# Side-chain recognition in a minibinder for an Asp23/Gls24 family protein

Target, an Asp23/Gls24 family envelope stress response protein from Actinomycetes: MSSINPQPHLIDGVDVPGVAEAVRACPGVADLDEGLAGSVVSYLPGSRVPGVRVDAERVTVQIRAQWGVPVAELGRHVRAAVSPLVGGRTVDVVVSDIDTPASDGADSPGAG

Starting binder, 64 residues: MKLLYTVKLSLFYKKTGSKLSFTFNTTDEKEADRAFLIYFSIFQAARTEDYTSEISFILREEPQ

Backbone model:
């Protein structure tokens, strides 16, 4: 008999898919980013949410930024969007890459 | 409320596993943006067959 989790989208009271959706909706966010090591990630029953991690005192979101957006400004906007969703935890915003125009396609020659 | 910015760059030489780490902390967002762009250019240049690298721009809220 398997265990049934009545709220499988929550980790410690945080709606993890809701956080991810709020992050992706912010202008200037290219996507959530788990990095090569996958250190910022949440595991849910039957799925995983890259770029979101819930800890006791904080939630960390990790993103790849769009080209041309100042990262400090982007970080402030993402923090503000996520902050209401985290049950009073602080929010760390980590930018670990910038999505350049060439990175959006396969082996494109060096367009700037 | 006060925002703190940290920019971290780590370089790993694959052949030996040696690691170099650089960290810059500031409360001034223009300084943080500038440091990130400098570190990001190094991050991109260091990604070769001999090296891996990691970069982070971290924004954290600290209550006053």

The site comprised a target helix bearing Val71, Ala72, Gly75, Arg76 and Arg79, and a neighboring strand running from Thr90 to Ile98. The binder's third strand paired with this strand through backbone hydrogen bonds, while its helix and first strand supplied further contacts. All structures and outcomes described here were computed, and none was measured in an experiment. Each candidate was made from, and compared with, the best design up to that point, called the parent sequence.

Candidate 1. Phe36Arg, Arg47Phe and Ser56Val together caused a steep fall in predicted affinity. In the binder's helix, Phe36 had rested against target Val71 and Ile98, whereas Arg47 in a loop and Ser56 in the third strand had made little or no contact. The mutant could not be placed reliably on the target. A charge facing a hydrophobic patch may have been responsible, but the three mutations could not be separated.

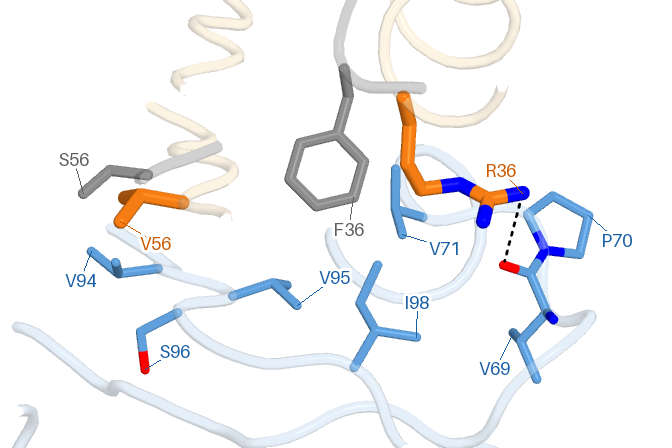
Phe36Arg and Ser56Val near target Val71, Val94, Val95 and Ile98, with old side chains in gray, new ones in orange and target residues in blue. Throughout, dashed lines are the polar contacts of just the one model drawn; a bond that most other predictions lack is treated as absent in the text.

Candidate 2. Leu59Trp came out far behind in the prediction. On the binder's third strand, Leu59 had lain against target Gly75 and Arg76 and formed a backbone hydrogen bond with Val93. Tryptophan preserved these contacts and reached Arg79, but binder Leu3 lost touch with both arginines. The bulky indole probably crowded the space beside the target helix.

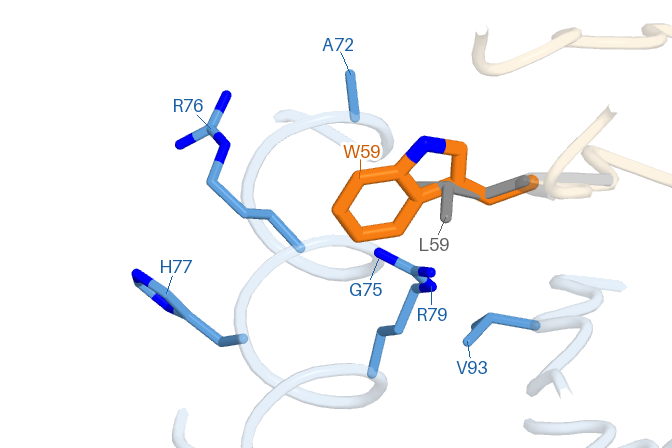
Leu59Trp beside target Gly75, Arg76, Arg79 and Val93.

Candidate 3. With Phe36Leu alone, predicted affinity decreased. Leucine still touched target Val71 and Ile98, so the partners were the same. The larger, flat phenyl ring presumably covered these aliphatic side chains more completely.

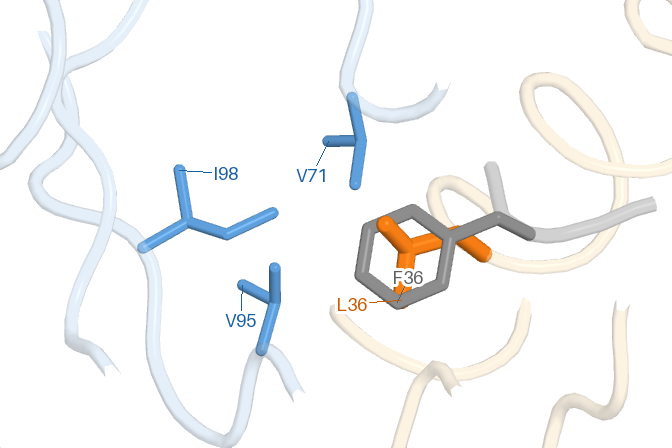
Phe36Leu with target Val71, Val95 and Ile98.

Candidate 4. Glu29Asp, Ser56Gln and Leu59Gln were jointly predicted to stabilize the complex, and this candidate became the parent sequence. Binder Gln59 retained the strand pairing with target Val93 and added hydrogen bonds to Arg79 and to the backbone of Ala72, Arg76 and Arg79. Gln56 settled against target Val94, which serine had only grazed. In the binder's helix, Asp29 lacked the salt bridge that glutamate had made with target Arg76 and merely brushed Ala72. The glutamine amide at 59, able both to donate and to accept hydrogen bonds, was a plausible source of the gain, though it was not isolated.

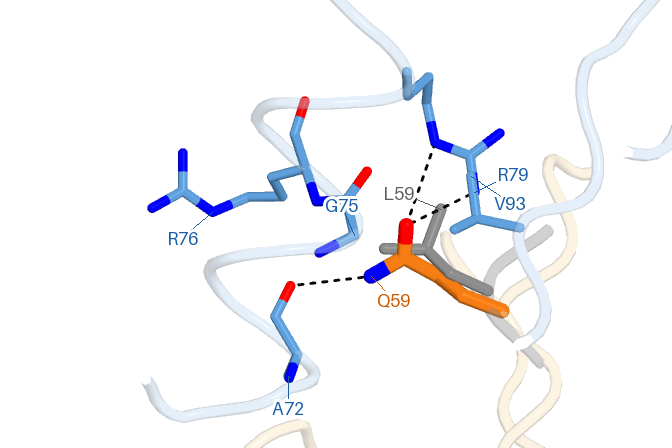
Leu59Gln among target Ala72, Gly75, Arg76, Arg79 and Val93.

Candidate 5. Phe36Asp, Arg47Glu and Arg60His sharply reduced predicted binding. Binder Asp36 touched target Pro70 and Val71 but not Ile98. Glu47 lost the salt bridge that Arg47 made with target Asp97 in the new parent sequence, and His60 replaced a salt bridge to target Asp92 with a hydrogen bond. Binder Asp33 also lost its hydrogen bonds to the target backbone, pairing with Arg76 instead. A carboxylate on the hydrophobic patch was one likely cost among several.

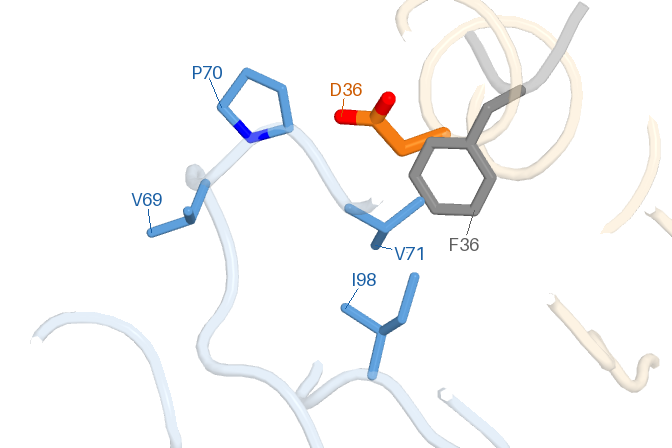
Phe36Asp near target Pro70, Val71 and Ile98, with the old binder superimposed on the new pose.

Candidate 6. Predicted affinity fell steeply with Arg47His, Phe57Val and Glu61Gln. Phe57, on the binder's third strand, had spanned target Val71, Ala72 and Val95. Valine kept the backbone hydrogen bond to Val95, but its side chain reached only Val71. His47 and Gln61 gave up salt bridges with target Asp97 and Arg79, respectively. Both packing and charge pairing were diminished, and this candidate alone could not apportion the loss.

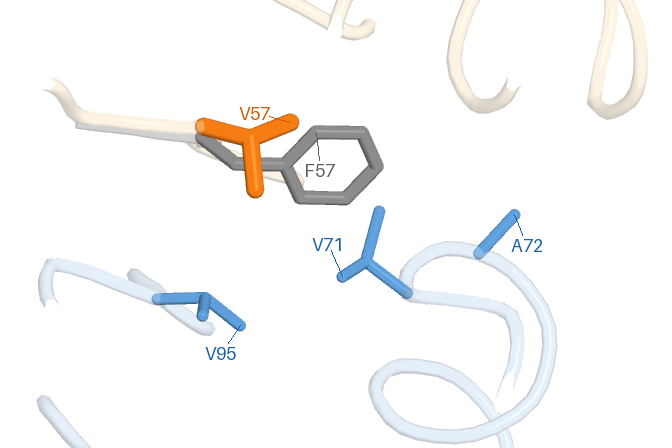
Phe57Val facing target Val71, Ala72 and Val95.

Candidate 7. The combination of Asp29Trp, Phe36Leu and Ser53Tyr was predicted to destabilize the complex severely. No dependable binding arrangement emerged. Binder Asp29 and Ser53 had only skimmed target Ala72 and Leu36, respectively. Since Phe36Leu alone had cost less, one or both of the new aromatic side chains probably added to the damage.

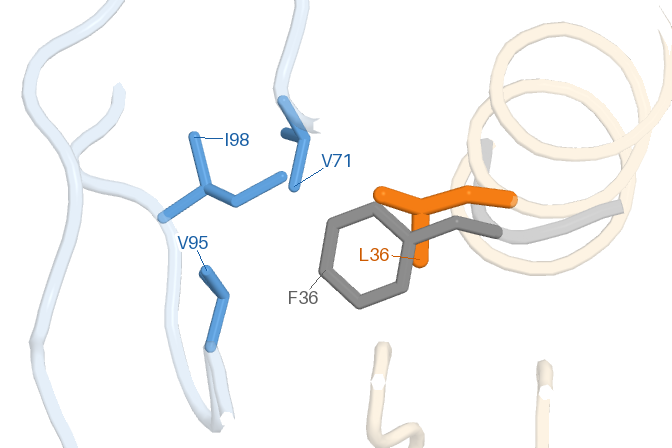
Phe36Leu shown against target Val71, Val95 and Ile98.

Candidate 8. Gln59Tyr, Arg60Tyr and Glu61Tyr left the binder far behind in the prediction. Tyr59 lay against the target helix and Val93 but made none of glutamine's hydrogen bonds to that helix. Tyr60 and Tyr61 forfeited salt bridges with target Asp92 and Arg79, and binder Leu3 lost contact with Arg79. Three consecutive rings seemed a poor match for this charged end of the site.

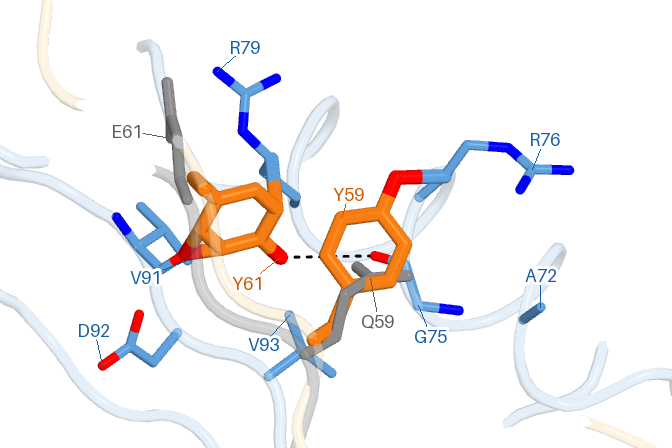
Gln59Tyr and Glu61Tyr near target Arg76, Arg79, Asp92 and Val93.

Candidate 9. Arg47Asn left predicted binding essentially unchanged, and the parent sequence was retained. The binder's loop lost its salt bridge with target Asp97, and asparagine found no lasting partner. That ion pair evidently contributed little, perhaps because water competed for both charges. Its loss was therefore an unlikely explanation for candidates 5 and 6.

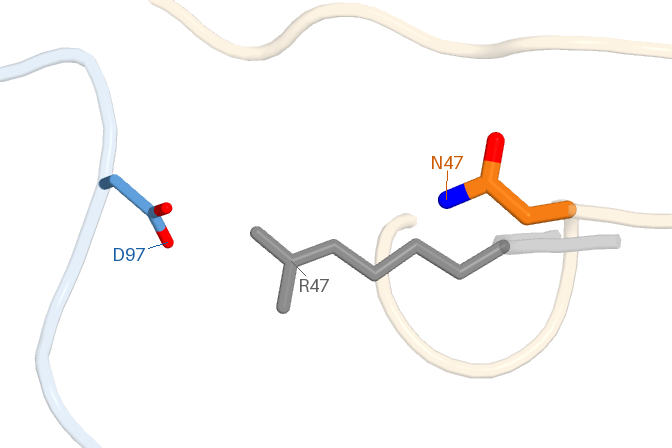
Arg47Asn and target Asp97.

Candidate 10. Predicted affinity rose with Ile55Leu, which was carried into the parent sequence. Both isomers, on the binder's third strand, made only glancing contact with target Val95 and Ser96. Nearby, binder Thr52 gained contact with target Leu36. Moving the side-chain branch may have subtly reseated the strand, but the contacts at position 55 did not explain the gain.

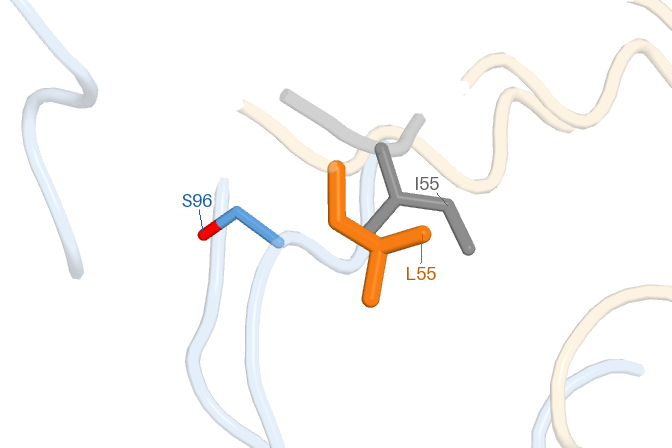
Ile55Leu next to target Ser96.

Candidate 11. Leu3Ala, Leu55Ile and Glu61Tyr produced a large decrease in predicted affinity. In the binder's first strand, alanine could not reach target Arg76 and Arg79, which Leu3 had touched. Tyr61 still lay against Arg79 but lost the salt bridge, the contact with target Thr90 and a hydrogen bond to the backbone of Val91. Binder Phe57 also stopped packing against target Val95. Ile55 reversed the preceding gain, so all three mutations may have contributed.

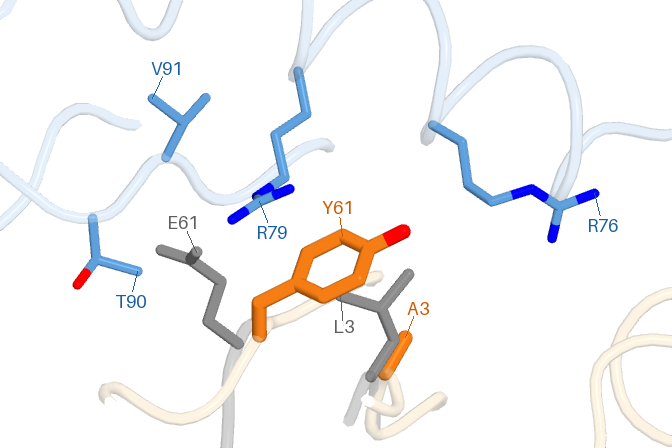
Glu61Tyr and Leu3Ala around target Arg76, Arg79, Thr90 and Val91.

Candidate 12. Predicted binding was greatly reduced by Tyr5Trp, Phe36Leu and Phe57Met. In the binder's first strand, Trp5 touched target Val71 in place of Ala72. Leu36 and Met57 both lost the side-chain contact with target Val95 that the phenylalanines made in the parent sequence, and Met57 also left Ala72. New contacts from binder Tyr39 and Phe40 toward the far end of the target strand did not compensate, suggesting that the central hydrophobic fit mattered more.

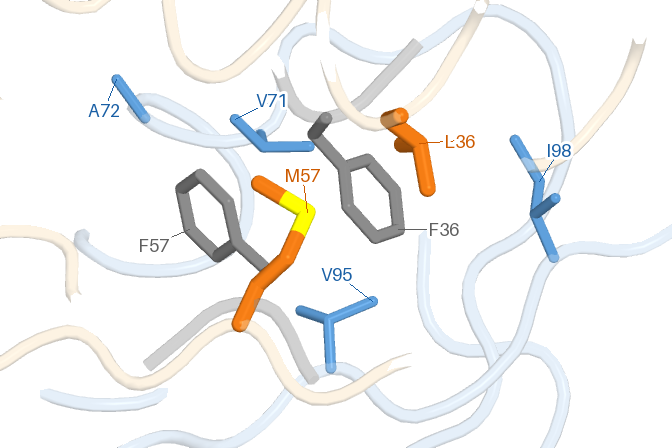
Phe57Met and Phe36Leu with target Val71, Ala72, Val95 and Ile98.

Candidate 13. Gln59Asn was predicted to destabilize the complex strongly. Asparagine retained the hydrogen bonds to target Arg79 and Val93 but lost those to the backbone of Ala72 and Arg76. Binder Leu3 and Glu61 also lost contact with target Arg79 and Thr90, respectively. The same amide on a chain one methylene shorter apparently could not reach far enough along the helix.

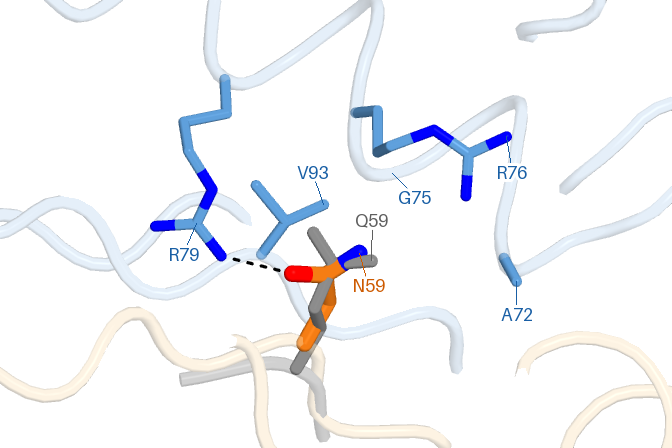
Gln59Asn beside target Ala72, Gly75, Arg76, Arg79 and Val93.

Candidate 14. Tyr5His came out behind in the prediction. Histidine still touched target Ala72, but contacts lapsed between binder Phe36 and target Val95 and between binder Thr52 and target Leu36. The smaller, more polar ring may have supported the binder's seating less well.

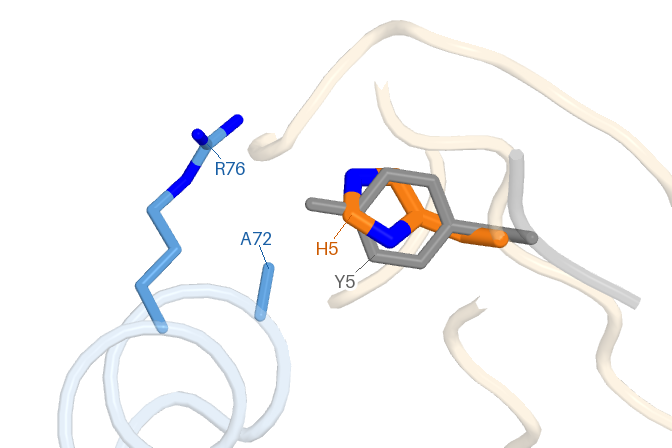
Tyr5His near target Ala72 and Arg76.

Candidate 15. With Phe57Leu, predicted affinity held about level, and the parent sequence stayed in place. Leucine lost contact with target Val71 and Ala72, and binder Gln59 lost its hydrogen bond to the backbone of target Arg76. Leucine did, however, keep both the packing and the backbone hydrogen bond with target Val95. An aromatic ring thus appeared dispensable here, provided a hydrophobic side chain still met Val95.

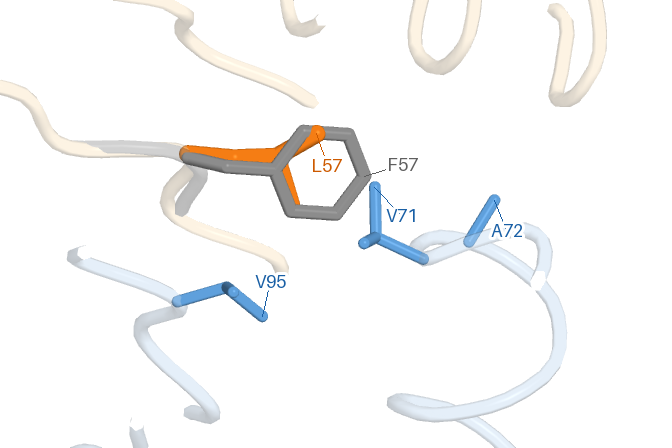
Phe57Leu opposite target Val71, Ala72 and Val95.

Candidate 16. Glu61Gln made no appreciable difference to predicted binding and was not kept. Glutamine exchanged the salt bridge with target Arg79 for a hydrogen bond and remained against Thr90. The bond to the backbone of target Val91 was lost, as was binder Leu3's contact with Arg79. A polar side chain of this length seemed sufficient without the charge. Together with candidate 9, this pointed to Phe57Val as the likeliest liability in candidate 6.

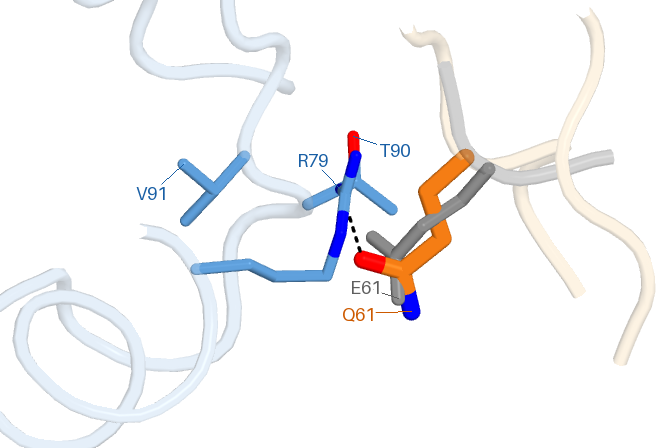
Glu61Gln with target Arg79, Thr90 and Val91.

Candidate 17. Predicted affinity fell sharply with Phe57Lys. Lysine touched target Val71 and Ala72 and maintained the strand pairing but, like valine and methionine, did not pack against Val95. Binder Asp33 and Gln59 lost hydrogen bonds to the backbone of target Val71 and Arg76, respectively. Placing an ammonium group in nonpolar surroundings probably added a desolvation penalty.

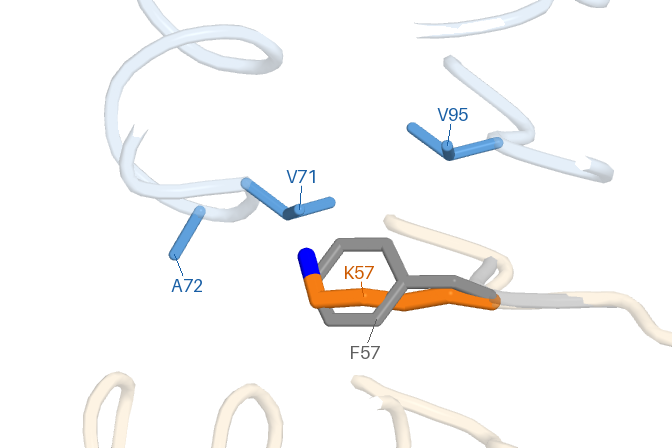
Phe57Lys among target Val71, Ala72 and Val95.

Candidate 18. Asp29Tyr greatly decreased predicted affinity. In the current parent sequence, Asp29 lay against target Ala72 and formed a salt bridge with Arg76. Tyrosine lost that bridge and scarcely touched Ala72, while binder Asp33 lost contact with target Pro70. Because candidate 4 had advanced without the bridge, the ring's bulk may have mattered as much as the missing charge.

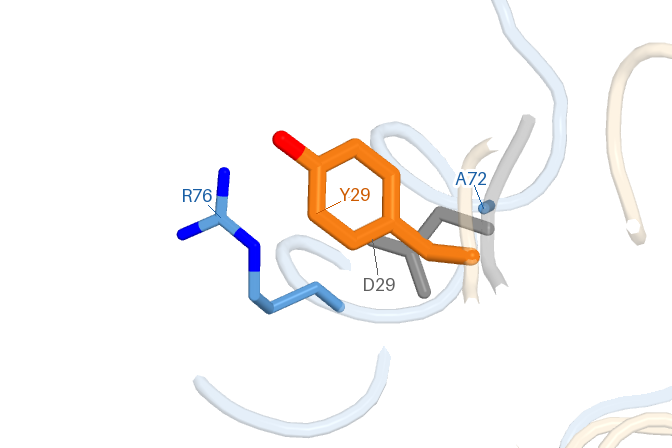
Asp29Tyr beside target Ala72 and Arg76.

The best design overall was candidate 10, carrying Glu29Asp, Ile55Leu, Ser56Gln and Leu59Gln. It came out far ahead of the starting binder in the prediction, with a confidently modelled interface.

Final sequence: MKLLYTVKLSLFYKKTGSKLSFTFNTTDDKEADRAFLIYFSIFQAARTEDYTSELQFIQREEPQ

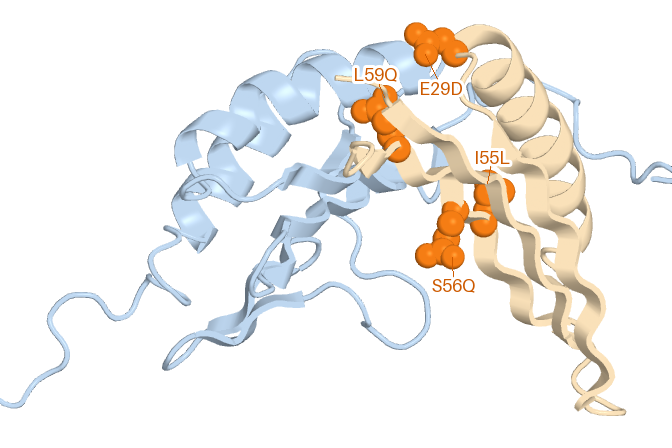
The final complex, with the target in pale blue, the binder in pale orange and side chains that differ from the start as orange spheres.

The predictions favored a binder strand paired with target Val93 and Val95, beside a hydrophobic cluster covering Val71, Val95 and Ile98. Within the binder, that cluster was best served by phenylalanine at 36 and phenylalanine or leucine at 57. Against the target helix, the models preferred glutamine at 59, with the reach to hydrogen-bond to its backbone, and a compact acidic residue at 29. Tyrosine at 5 and leucine at 55 were also favored, and the best design kept Leu3 against the target's arginines and Asp33 bonded to the backbone of Val71 and Ala72.

Binder position 61 accepted glutamate or glutamine, and the salt bridges from 47 and 61 were individually dispensable. The predictions argued against charges at 36 or 57, large rings at 29 or 59, and a shortened amide at 59. Tyrosine at 61 and alanine at 3 also looked unfavorable, although these, like the charges at 36, were seen only alongside other mutations.